Biochemist: Let's start with the target, a thioredoxin family protein from Desulfobacterales. Proteins of this family typically carry out thiol-disulfide chemistry.
Target: MGEPIEAEKPQGLEVKVLGPGCPNCEKLEQMVYQVMETENIIGSVEHVRDLEEIASYGLVGLPALVINGEVKSVGRFPRESQLRDWFEQAAVHGH
The binder is a nanobody, numbered sequentially along the chain shown.
Starting nanobody: DVQLQASGGGSVQAGGSLRLSCVASQNFSLLHVTGWYRQVPGSQRERVALIFGDHTSYAGSVEGRFTISRDNAKNSIYLQMNNLKPEDSAVYYCRAISGGSYWGQGTQVTVSS

Predicted structure:
Amino acid sequence: MGEPIEAEKPQGLEVKVLGPGCPNCEKLEQMVYQVMETENIIGSVEHVRDLEEIASYGLVGLPALVINGEVKSVGRFPRESQLRDWFEQAAVHGH
Amino acid sequence: DVQLQASGGGSVQAGGSLRLSCVASQNFSLLHVTGWYRQVPGSQRERVALIFGDHTSYAGSVEGRFTISRDNAKNSIYLQMNNLKPEDSAVYYCRAISGGSYWGQGTQVTVSS
Repeated sequence: MGEPIEAEKPQGLEVKVLGPGCPNCEKLEQMVYQVMETENIIGSVEHVRDLEEIASYGLVGLPALVINGEVKSVGRFPRESQLRDWFEQAAVHGH
Repeated sequence: DVQLQASGGGSVQAGGSLRLSCVASQNFSLLHVTGWYRQVPGSQRERVALIFGDHTSYAGSVEGRFTISRDNAKNSIYLQMNNLKPEDSAVYYCRAISGGSYWGQGTQVTVSS
């Protein structure tokens, strides 16, 4: 009997970096890509620059990080270890 | 509750200029994205210009002719409209966005050829 066919994972994490193009916004996006690659996390990363869309989140600071629709960081630059924890937590829920 | 009051509309000939003003109540936050929209009867409101901090965004049809600015000390935003065209005729609304939206009452701009 062959191994059970593993269902294709749901398309992985949906990560959004909110910011209209500040240096910290760009650095945050780069760190997100690096952590996803290092941890072999499948997902999408969108840098949302549209002011109307950013404003709809009602946030009190930028950049902001949104993972699977949940705001994780506002107005600060998270540590890489915190980002890994958030990604692992979100992957467990999605899997 | 944020209340917005727009003013500065009027009638001008094509090529003219107008400056719109919008003053907000004391609850106006520095973190609001603010700006201007316009509407002609029978159409949807269209975005004209937005400002947040030093970042601005313009509709392509007004870029180079309109300038948005914000004076946080006066709790106000402005739209300088230069080289006006008949196509710019509309009711102009100011808006503040932070989660939800707050809209001002419109101010009419009429540009005659």
How does it sit?

Structural biologist: It covers a target helix bearing Leu51, Glu52, Ala55 and Ser56, plus the loops around Pro20 and from Gly58 to Leu62. Both the structures and the verdicts on binding are computed from modelled complexes, not measured.

In the starting model, CDR1 places binder Leu31 on target Val60 and binder Val33 on Leu51 and Ala55. In CDR2, Leu50 packs against Leu51 and Glu52, Phe52 against Leu51 and Leu62, and His55 against Pro20. The target's acids meet framework residues: Arg47 forms salt bridges with Asp50 and Glu52, and Tyr37 hydrogen-bonds to Glu52. In CDR3, Arg95 forms another salt bridge with Glu52, Ile97 packs on Glu52 and Ala55, and the backbone of Gly99 hydrogen-bonds to the backbone of Ala55. That is the first baseline.

Biochemist: Take the mutant with Ser57→Leu in CDR2 and Gly99→Lys in CDR3. Is predicted binding increased, decreased or unchanged?

Structural biologist: Decreased, and by a large margin in the prediction. Ser57 has only a marginal contact with target Leu51, whereas Gly99 supplies the backbone hydrogen bond to Ala55. The mutant's placement is too uncertain to read new contacts. Lysine's long side chain may be hard to fit where glycine had none, but the two mutations can't be separated. The baseline stays.

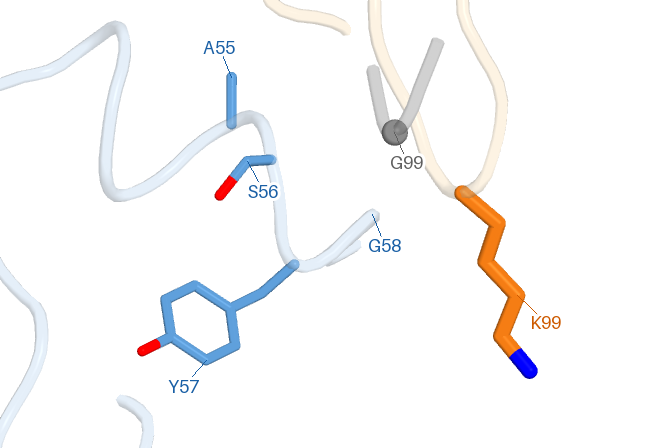
Close-up of Gly99→Lys with target residues Ala55, Ser56, Tyr57 and Gly58; the old side chain is gray, the new one orange and the target's residues blue. Each close-up shows one of several predicted models, with close polar atoms joined by dashes; the description keeps to bonds found in a majority of the models.

Biochemist: Next, Ile97→Val with Gly99→Pro, both in CDR3. Keep, cut or indifferent?

Structural biologist: Cut; predicted binding worsens. In the baseline, Ile97 covers target Glu52 and Ala55 beside the Gly99 backbone bond. No dependable arrangement emerges for the mutant. Proline has no backbone N–H to offer and is rigid, which may disturb this stretch, though the smaller valine could also contribute. Neither mutation is carried forward.

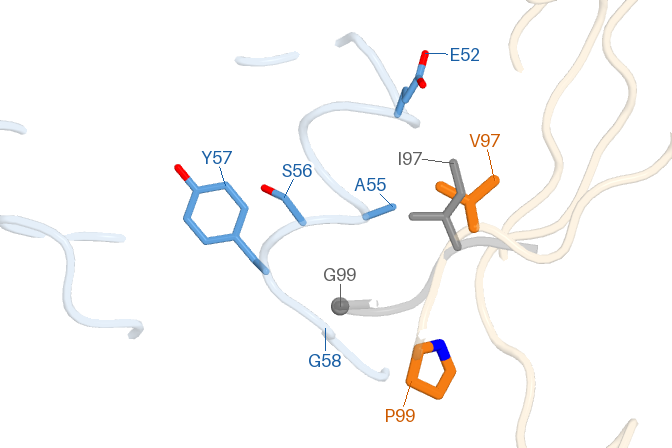
Close-up of Ile97→Val and Gly99→Pro with target residues Glu52, Ala55, Ser56, Tyr57 and Gly58.

Biochemist: In CDR1, Val33→Tyr. Which describes it better, a stronger predicted binder than the baseline or a weaker one?

Structural biologist: A much weaker one, by prediction. Val33 is a compact residue resting on target Leu51 and Ala55. With tyrosine there, the model no longer commits to a position for the binder. The likely problem is size: a bulky ring replaces a small side chain at a close contact. Valine remains in the baseline.

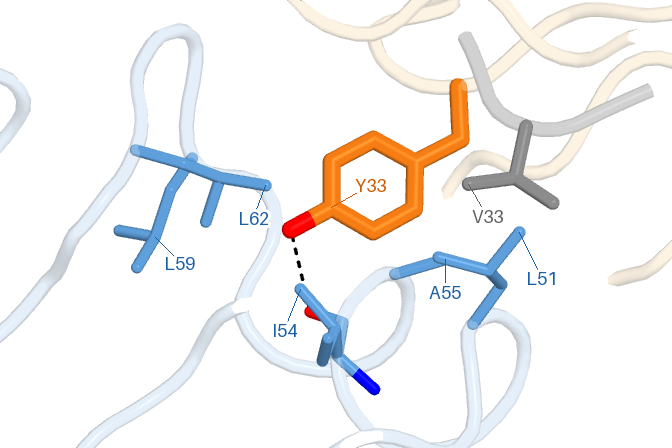
Close-up of Val33→Tyr with target residues Leu51, Ile54, Ala55, Leu59 and Leu62.

Biochemist: Now Leu31→Ile in CDR1 together with Leu50→Tyr in CDR2. Increased, decreased or unchanged?

Structural biologist: Decreased, the prediction says. Here the new pose is readable, and it has shifted. Ile31 loses the steady contact Leu31 had with target Val60. Tyr50 packs on Pro20 and Leu51 instead of Leu51 and Glu52. Phe52 gains Pro20 and Cys22, and the His55 side chain gains a hydrogen bond to the Pro20 backbone. Against that, Val33 loses Ala55, Tyr37 its hydrogen bond to Glu52, and Arg47 its salt bridge with Asp50. The lost polar and charged contacts may outweigh the gains, but the pair doesn't show which mutation is responsible. The baseline is unchanged.

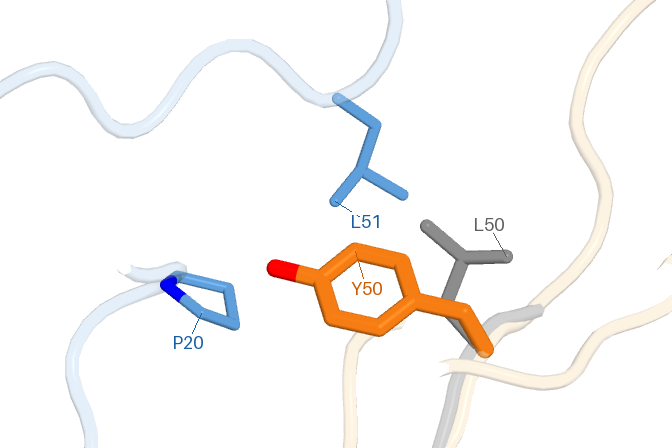
Close-up of Leu50→Tyr with target residues Pro20 and Leu51.

Biochemist: Ser57→Arg, alone in CDR2. Keep, cut or indifferent?

Structural biologist: Keep; binding is predicted to improve. Ser57 hardly engages the target. The arginine side chain hydrogen-bonds to the backbone of target Pro20 and Arg49 and also packs on Leu51. Tyr37 additionally packs on Glu52. A long side chain rich in hydrogen-bonding groups plausibly reaches what serine can't. Arg57 joins the baseline.

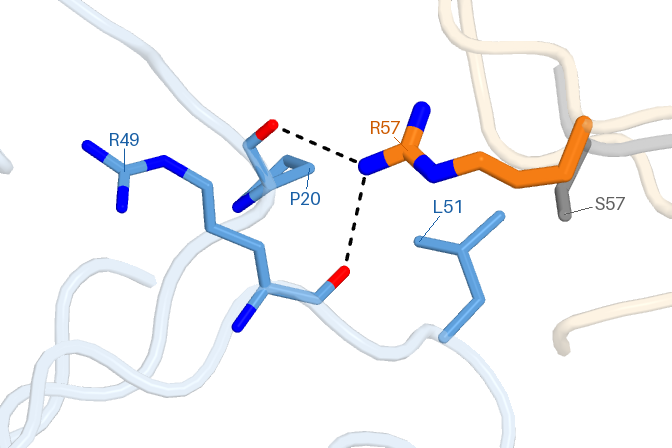
Close-up of Ser57→Arg with target residues Pro20, Arg49 and Leu51.

Biochemist: With Arg57 in place, what about Gly99→Ser: a stronger predicted binder or a weaker one?

Structural biologist: Much weaker in the prediction. Glycine's backbone bond to target Ala55 is the contact at stake, and the serine mutant gives no reliable pose in which to look for it. Serine is small, so the inference is that even a modest side chain is poorly tolerated here. Glycine stays in the baseline.

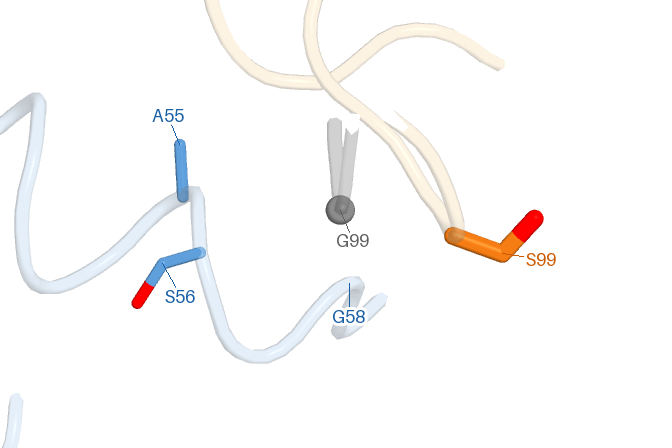
Close-up of Gly99→Ser with target residues Ala55, Ser56 and Gly58.

Biochemist: And Ile97→Gln on its own? Increased, decreased or unchanged?

Structural biologist: Decreased, with a large predicted loss. Ile97 lays a hydrophobic side chain over target Ala55 and against Glu52. Glutamine is similar in length but polar, so it probably pays a cost for being buried against Ala55. The mutant's interface can't be read with confidence. Isoleucine stays.

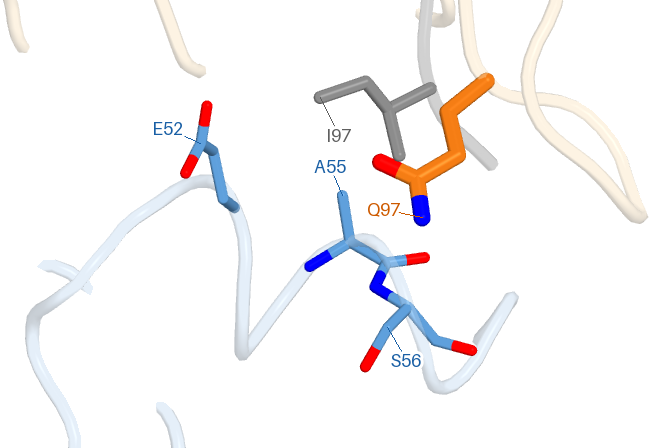
Close-up of Ile97→Gln with target residues Glu52, Ala55 and Ser56.

Biochemist: Back to the neighboring glycine, with Gly99→Asp. Keep, cut or indifferent?

Structural biologist: Cut; predicted binding worsens greatly. Again the baseline has a backbone bond to Ala55, and again the replacement leaves the model unsure where the binder sits. Aspartate adds both bulk and negative charge. Since uncharged serine also fares badly in the prediction, charge alone is unlikely to be the whole explanation. The baseline keeps Gly99.

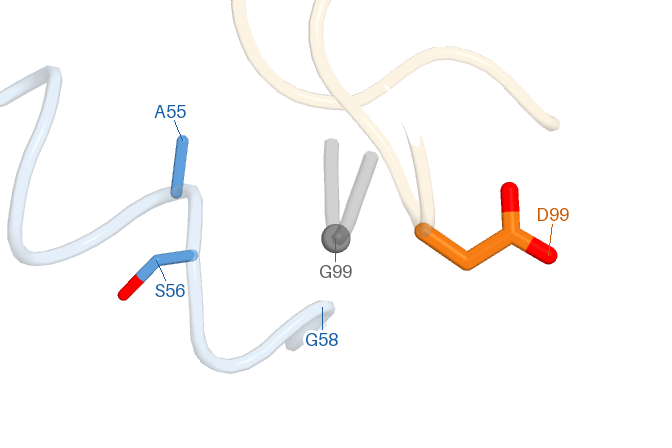
Close-up of Gly99→Asp with target residues Ala55, Ser56 and Gly58.

Biochemist: Suppose Ile97→Gln is paired with Ser98→Leu. Stronger or weaker than the baseline, by prediction?

Structural biologist: Much weaker, as modelled. Ser98 only grazes target Ala55 and Gly58, so a leucine could in principle add hydrophobic contact. No trustworthy pose shows it doing so. Gln97 alone already carries a large predicted loss, and Leu98 doesn't rescue it. This pair therefore says little about Leu98 itself. Neither mutation enters the baseline.

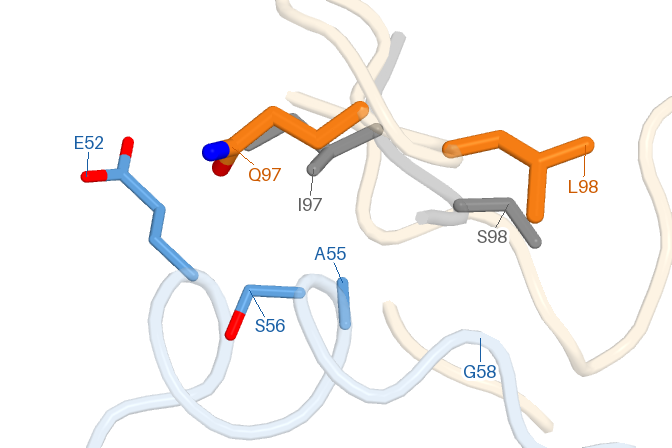
Close-up of Ile97→Gln and Ser98→Leu with target residues Glu52, Ala55, Ser56 and Gly58.

Biochemist: Then Ile97→Gln with Val33→Leu in CDR1. Increased, decreased or unchanged?

Structural biologist: Decreased, again by a wide predicted margin. Val33 and Ile97 both pack on target Ala55, with Val33 also on Leu51 and Ile97 on Glu52. The mutant has no settled interface. Polar Gln97 is a sufficient suspect, given its result alone, so the effect of Leu33 remains unknown. Both original residues stay.

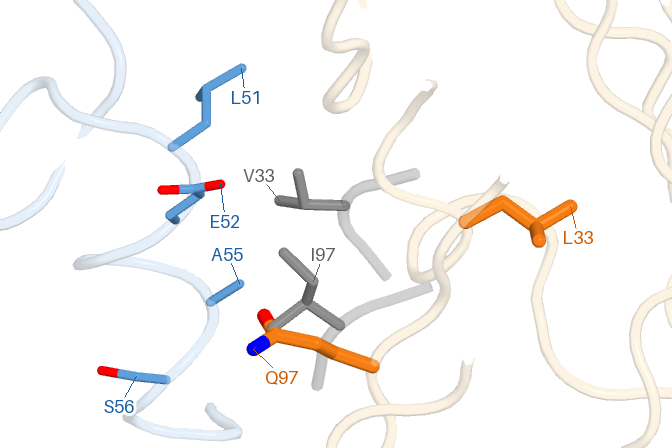
Close-up of Ile97→Gln and Val33→Leu with target residues Leu51, Glu52, Ala55 and Ser56.

Biochemist: Leu31→Phe in CDR1 and Phe52→Leu in CDR2. Keep, cut or indifferent?

Structural biologist: Keep; predicted binding improves. Leu31 touches target Val60, while Phe31 covers Val60, Gly61 and Leu62. Phe52 packs on Pro20, Leu51 and Leu62 in the baseline; Leu52 keeps only Leu51. The broader aromatic surface at 31 may compensate for what 52 gives up, but credit can't be divided within the pair. Phe31 and Leu52 join Arg57 in the baseline.

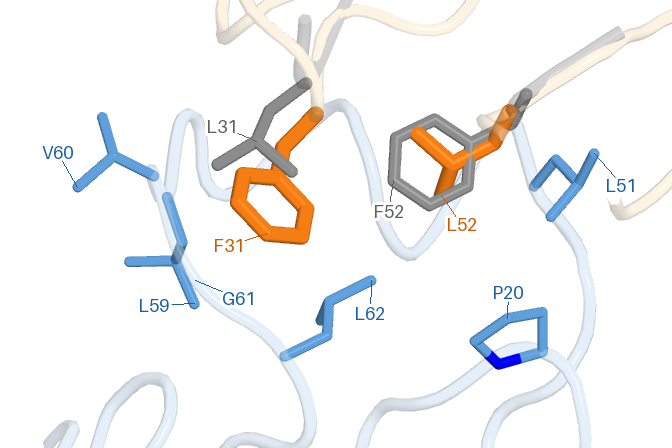
Close-up of Leu31→Phe and Phe52→Leu with target residues Pro20, Leu51, Leu59, Val60, Gly61 and Leu62.

Biochemist: From there, Leu50→Tyr with Ile97→Phe. Which is it, a stronger predicted binder or a weaker one?

Structural biologist: Much weaker, according to the prediction. Leu50 packs on target Leu51 and Glu52, and Ile97 on Glu52 and Ala55. Both become bulky aromatics, and no firm pose results. Crowding on the helix is a reasonable inference, but the pair can't tell us which ring matters more. Leu50 and Ile97 remain.

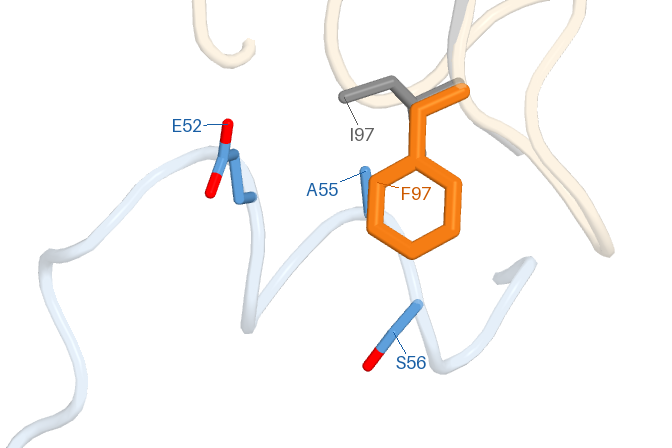
Close-up of Ile97→Phe with target residues Glu52, Ala55 and Ser56.

Biochemist: Leu50→Val with Arg57→Gly, both in CDR2. Increased, decreased or unchanged?

Structural biologist: Decreased, with a large predicted drop. Glycine has no side chain to replace Arg57's hydrogen bonds to the Pro20 and Arg49 backbone or its packing on Leu51. Valine is also shorter than the leucine on Leu51 and Glu52. Those losses fit the result, though their shares are unknown and the mutant pose is unreliable. The baseline holds.

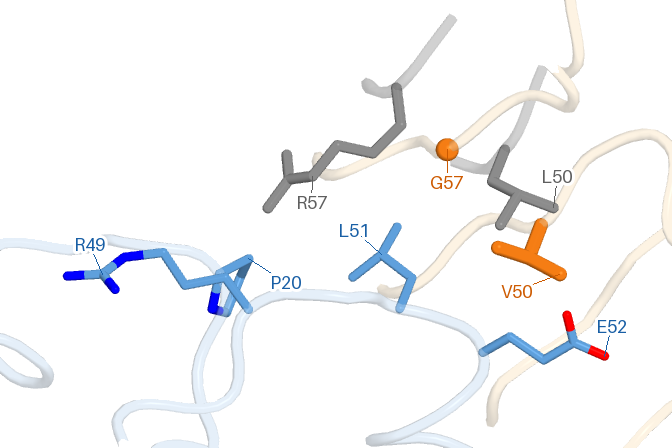
Close-up of Arg57→Gly and Leu50→Val with target residues Pro20, Arg49, Leu51 and Glu52.

Biochemist: Also in CDR2, binder Ile51→Thr with Leu52→Val. Keep, cut or indifferent?

Structural biologist: Cut; binding is predicted to be far worse. Binder Ile51 has only a slight contact with target Leu51, while binder Leu52 packs on it properly. Threonine is more polar and valine smaller, so reduced hydrophobic contact is plausible. Still, such modest contacts don't fully explain so large a loss, and the mutant's own contacts are unclear. Ile51 and Leu52 stay.

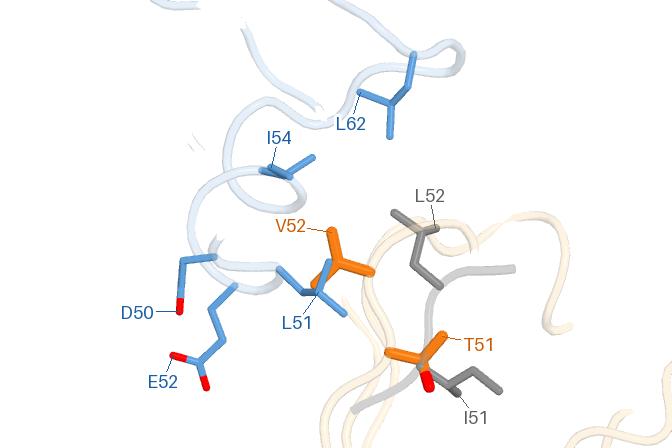
Close-up of Leu52→Val and Ile51→Thr with target residues Asp50, Leu51, Glu52, Ile54 and Leu62.

Biochemist: Ile51→Phe with Arg95→Lys in CDR3. Stronger or weaker in the prediction?

Structural biologist: Much weaker, on the computed result. Arg95 forms a salt bridge with target Glu52. Lysine keeps the positive charge, so charge loss isn't the explanation. Phenylalanine brings extra bulk at 51, but the pair doesn't reveal which mutation does the damage, and no solid pose helps. Neither is adopted.

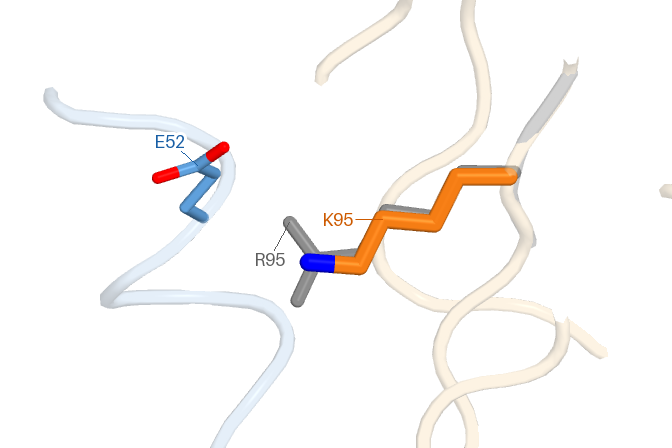
Close-up of Arg95→Lys with target residue Glu52.

Biochemist: Ile97→Gln again, now alone on the baseline with Phe31, Leu52 and Arg57. Increased, decreased or unchanged?

Structural biologist: Decreased, and again the predicted loss is large. The isoleucine still packs on target Glu52 and Ala55, and the glutamine mutant still lacks a convincing pose. The altered surroundings don't make a polar side chain acceptable here, which supports the earlier inference. Ile97 stays.

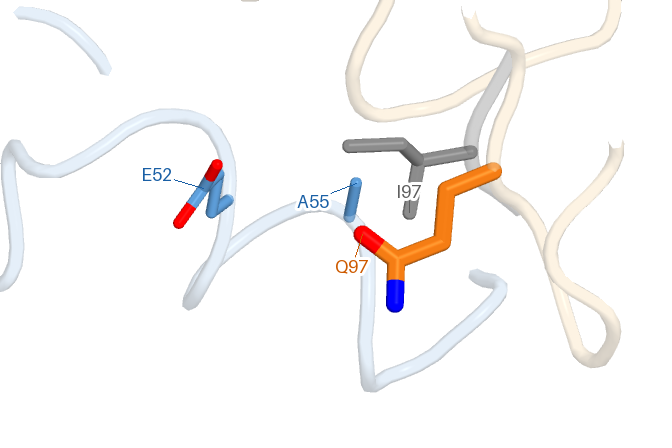
Close-up of Ile97→Gln with target residues Glu52 and Ala55.

Biochemist: Gly99→Leu, then, with a hydrophobic side chain. Keep, cut or indifferent?

Structural biologist: Cut; predicted binding worsens. This time the contacts can be read. Leu99 packs on target Gly58, but the backbone hydrogen bond to Ala55 is gone, and Leu50 no longer packs on Glu52. The new hydrophobic contact apparently doesn't repay those losses. Gly99 remains in the baseline.

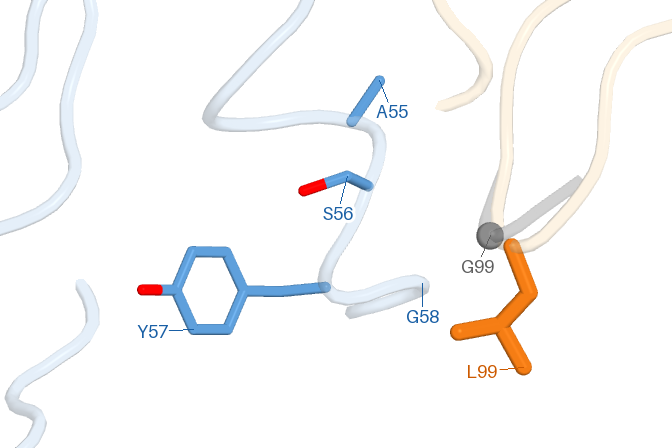
Close-up of Gly99→Leu with target residues Ala55, Ser56, Tyr57 and Gly58.

Biochemist: Phe31→Tyr in CDR1 with Ser98→Leu in CDR3. A stronger predicted binder or a weaker one?

Structural biologist: A stronger one, by prediction. Tyr31 packs on the same target residues as Phe31: Val60, Gly61 and Leu62. Leu98 now packs on Gly58, where Ser98 made only slight contact. Added hydrophobic contact at 98 is a plausible contributor, but the pair doesn't isolate it from the tyrosine. Both mutations enter the baseline.

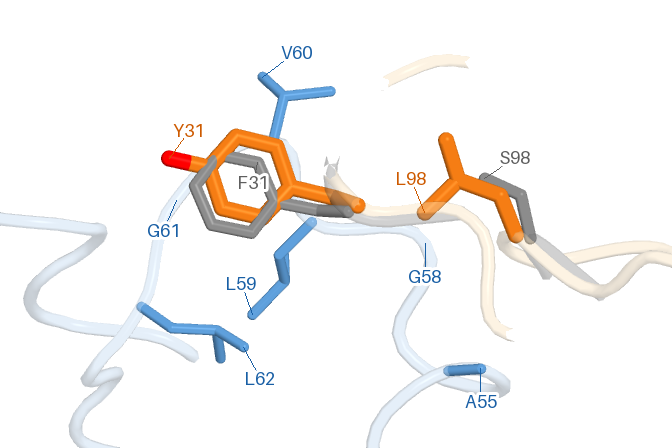
Close-up of Phe31→Tyr and Ser98→Leu with target residues Ala55, Gly58, Leu59, Val60, Gly61 and Leu62.

Biochemist: On that baseline, Val33→Leu with Leu98→Val. Increased, decreased or unchanged?

Structural biologist: Decreased, by a large predicted margin. Leu33 keeps target Leu51 and Ala55 and even adds Glu52, but Val98 loses the steady contact with Gly58. Valine's shorter side chain may not reach as well. That one lost contact doesn't clearly account for the size of the drop, and the mutations aren't separated. Val33 and Leu98 stay.

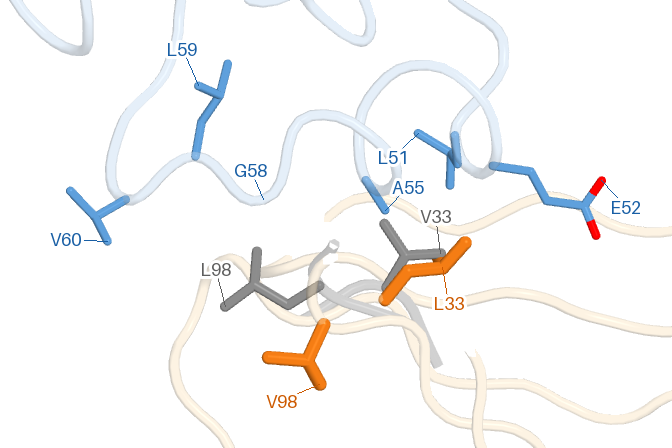
Close-up of Val33→Leu and Leu98→Val with target residues Leu51, Glu52, Ala55, Gly58, Leu59 and Val60.

Biochemist: So which design finishes best?

Structural biologist: The baseline carrying Tyr31, Leu52, Arg57 and Leu98. It is predicted to bind far better than the starting design, with a confidently modelled interface.
Final nanobody: DVQLQASGGGSVQAGGSLRLSCVASQNFSLYHVTGWYRQVPGSQRERVALILGDHTRYAGSVEGRFTISRDNAKNSIYLQMNNLKPEDSAVYYCRAILGGSYWGQGTQVTVSS

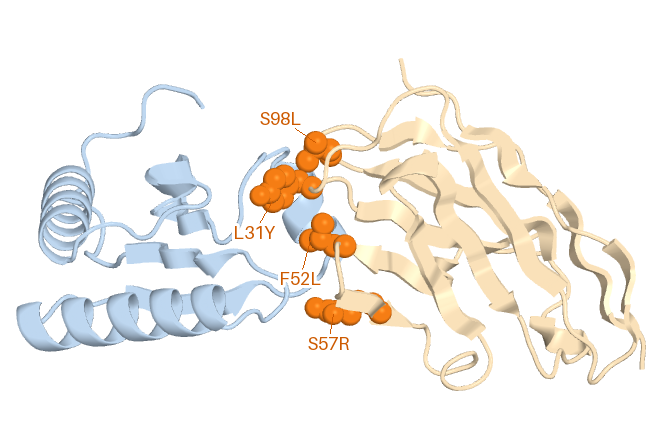
The whole final complex, with the target pale blue, the binder pale orange and the side chains that differ from the start shown as orange spheres.

Biochemist: What does this target want from a binder?

Structural biologist: The predictions favor a compact, hydrophobic center over the helix, with polar and charged contacts around it. At 97, they favor isoleucine over target Ala55 and Glu52; glutamine alone fails on two baselines, while valine and phenylalanine appear only in losing pairs. At 33, valine is favored and tyrosine alone is strongly disfavored; leucine was seen only in losing pairs. Leucine at 50 also looks worth keeping, though its replacements were never tested alone.

Gly99 is best left as glycine. Serine, aspartate and leucine each lower predicted binding alone, and lysine and proline do so in pairs.

At the edges, the clearest gain is Arg57, whose side chain reaches the Pro20 and Arg49 backbone. An aromatic at 31, against Val60 to Leu62, and leucine at 98, against Gly58, are favored more tentatively because their gains came in pairs. Leu52 carries the same caution.

For the target's acids, Asp50 and Glu52, the models use Arg47, Arg95 and Tyr37. Keeping them is sensible, but only Arg95 was changed, and only alongside another mutation. Above all, the predictions advise against polar side chains at 97, large rings at 33 and any side chain at 99.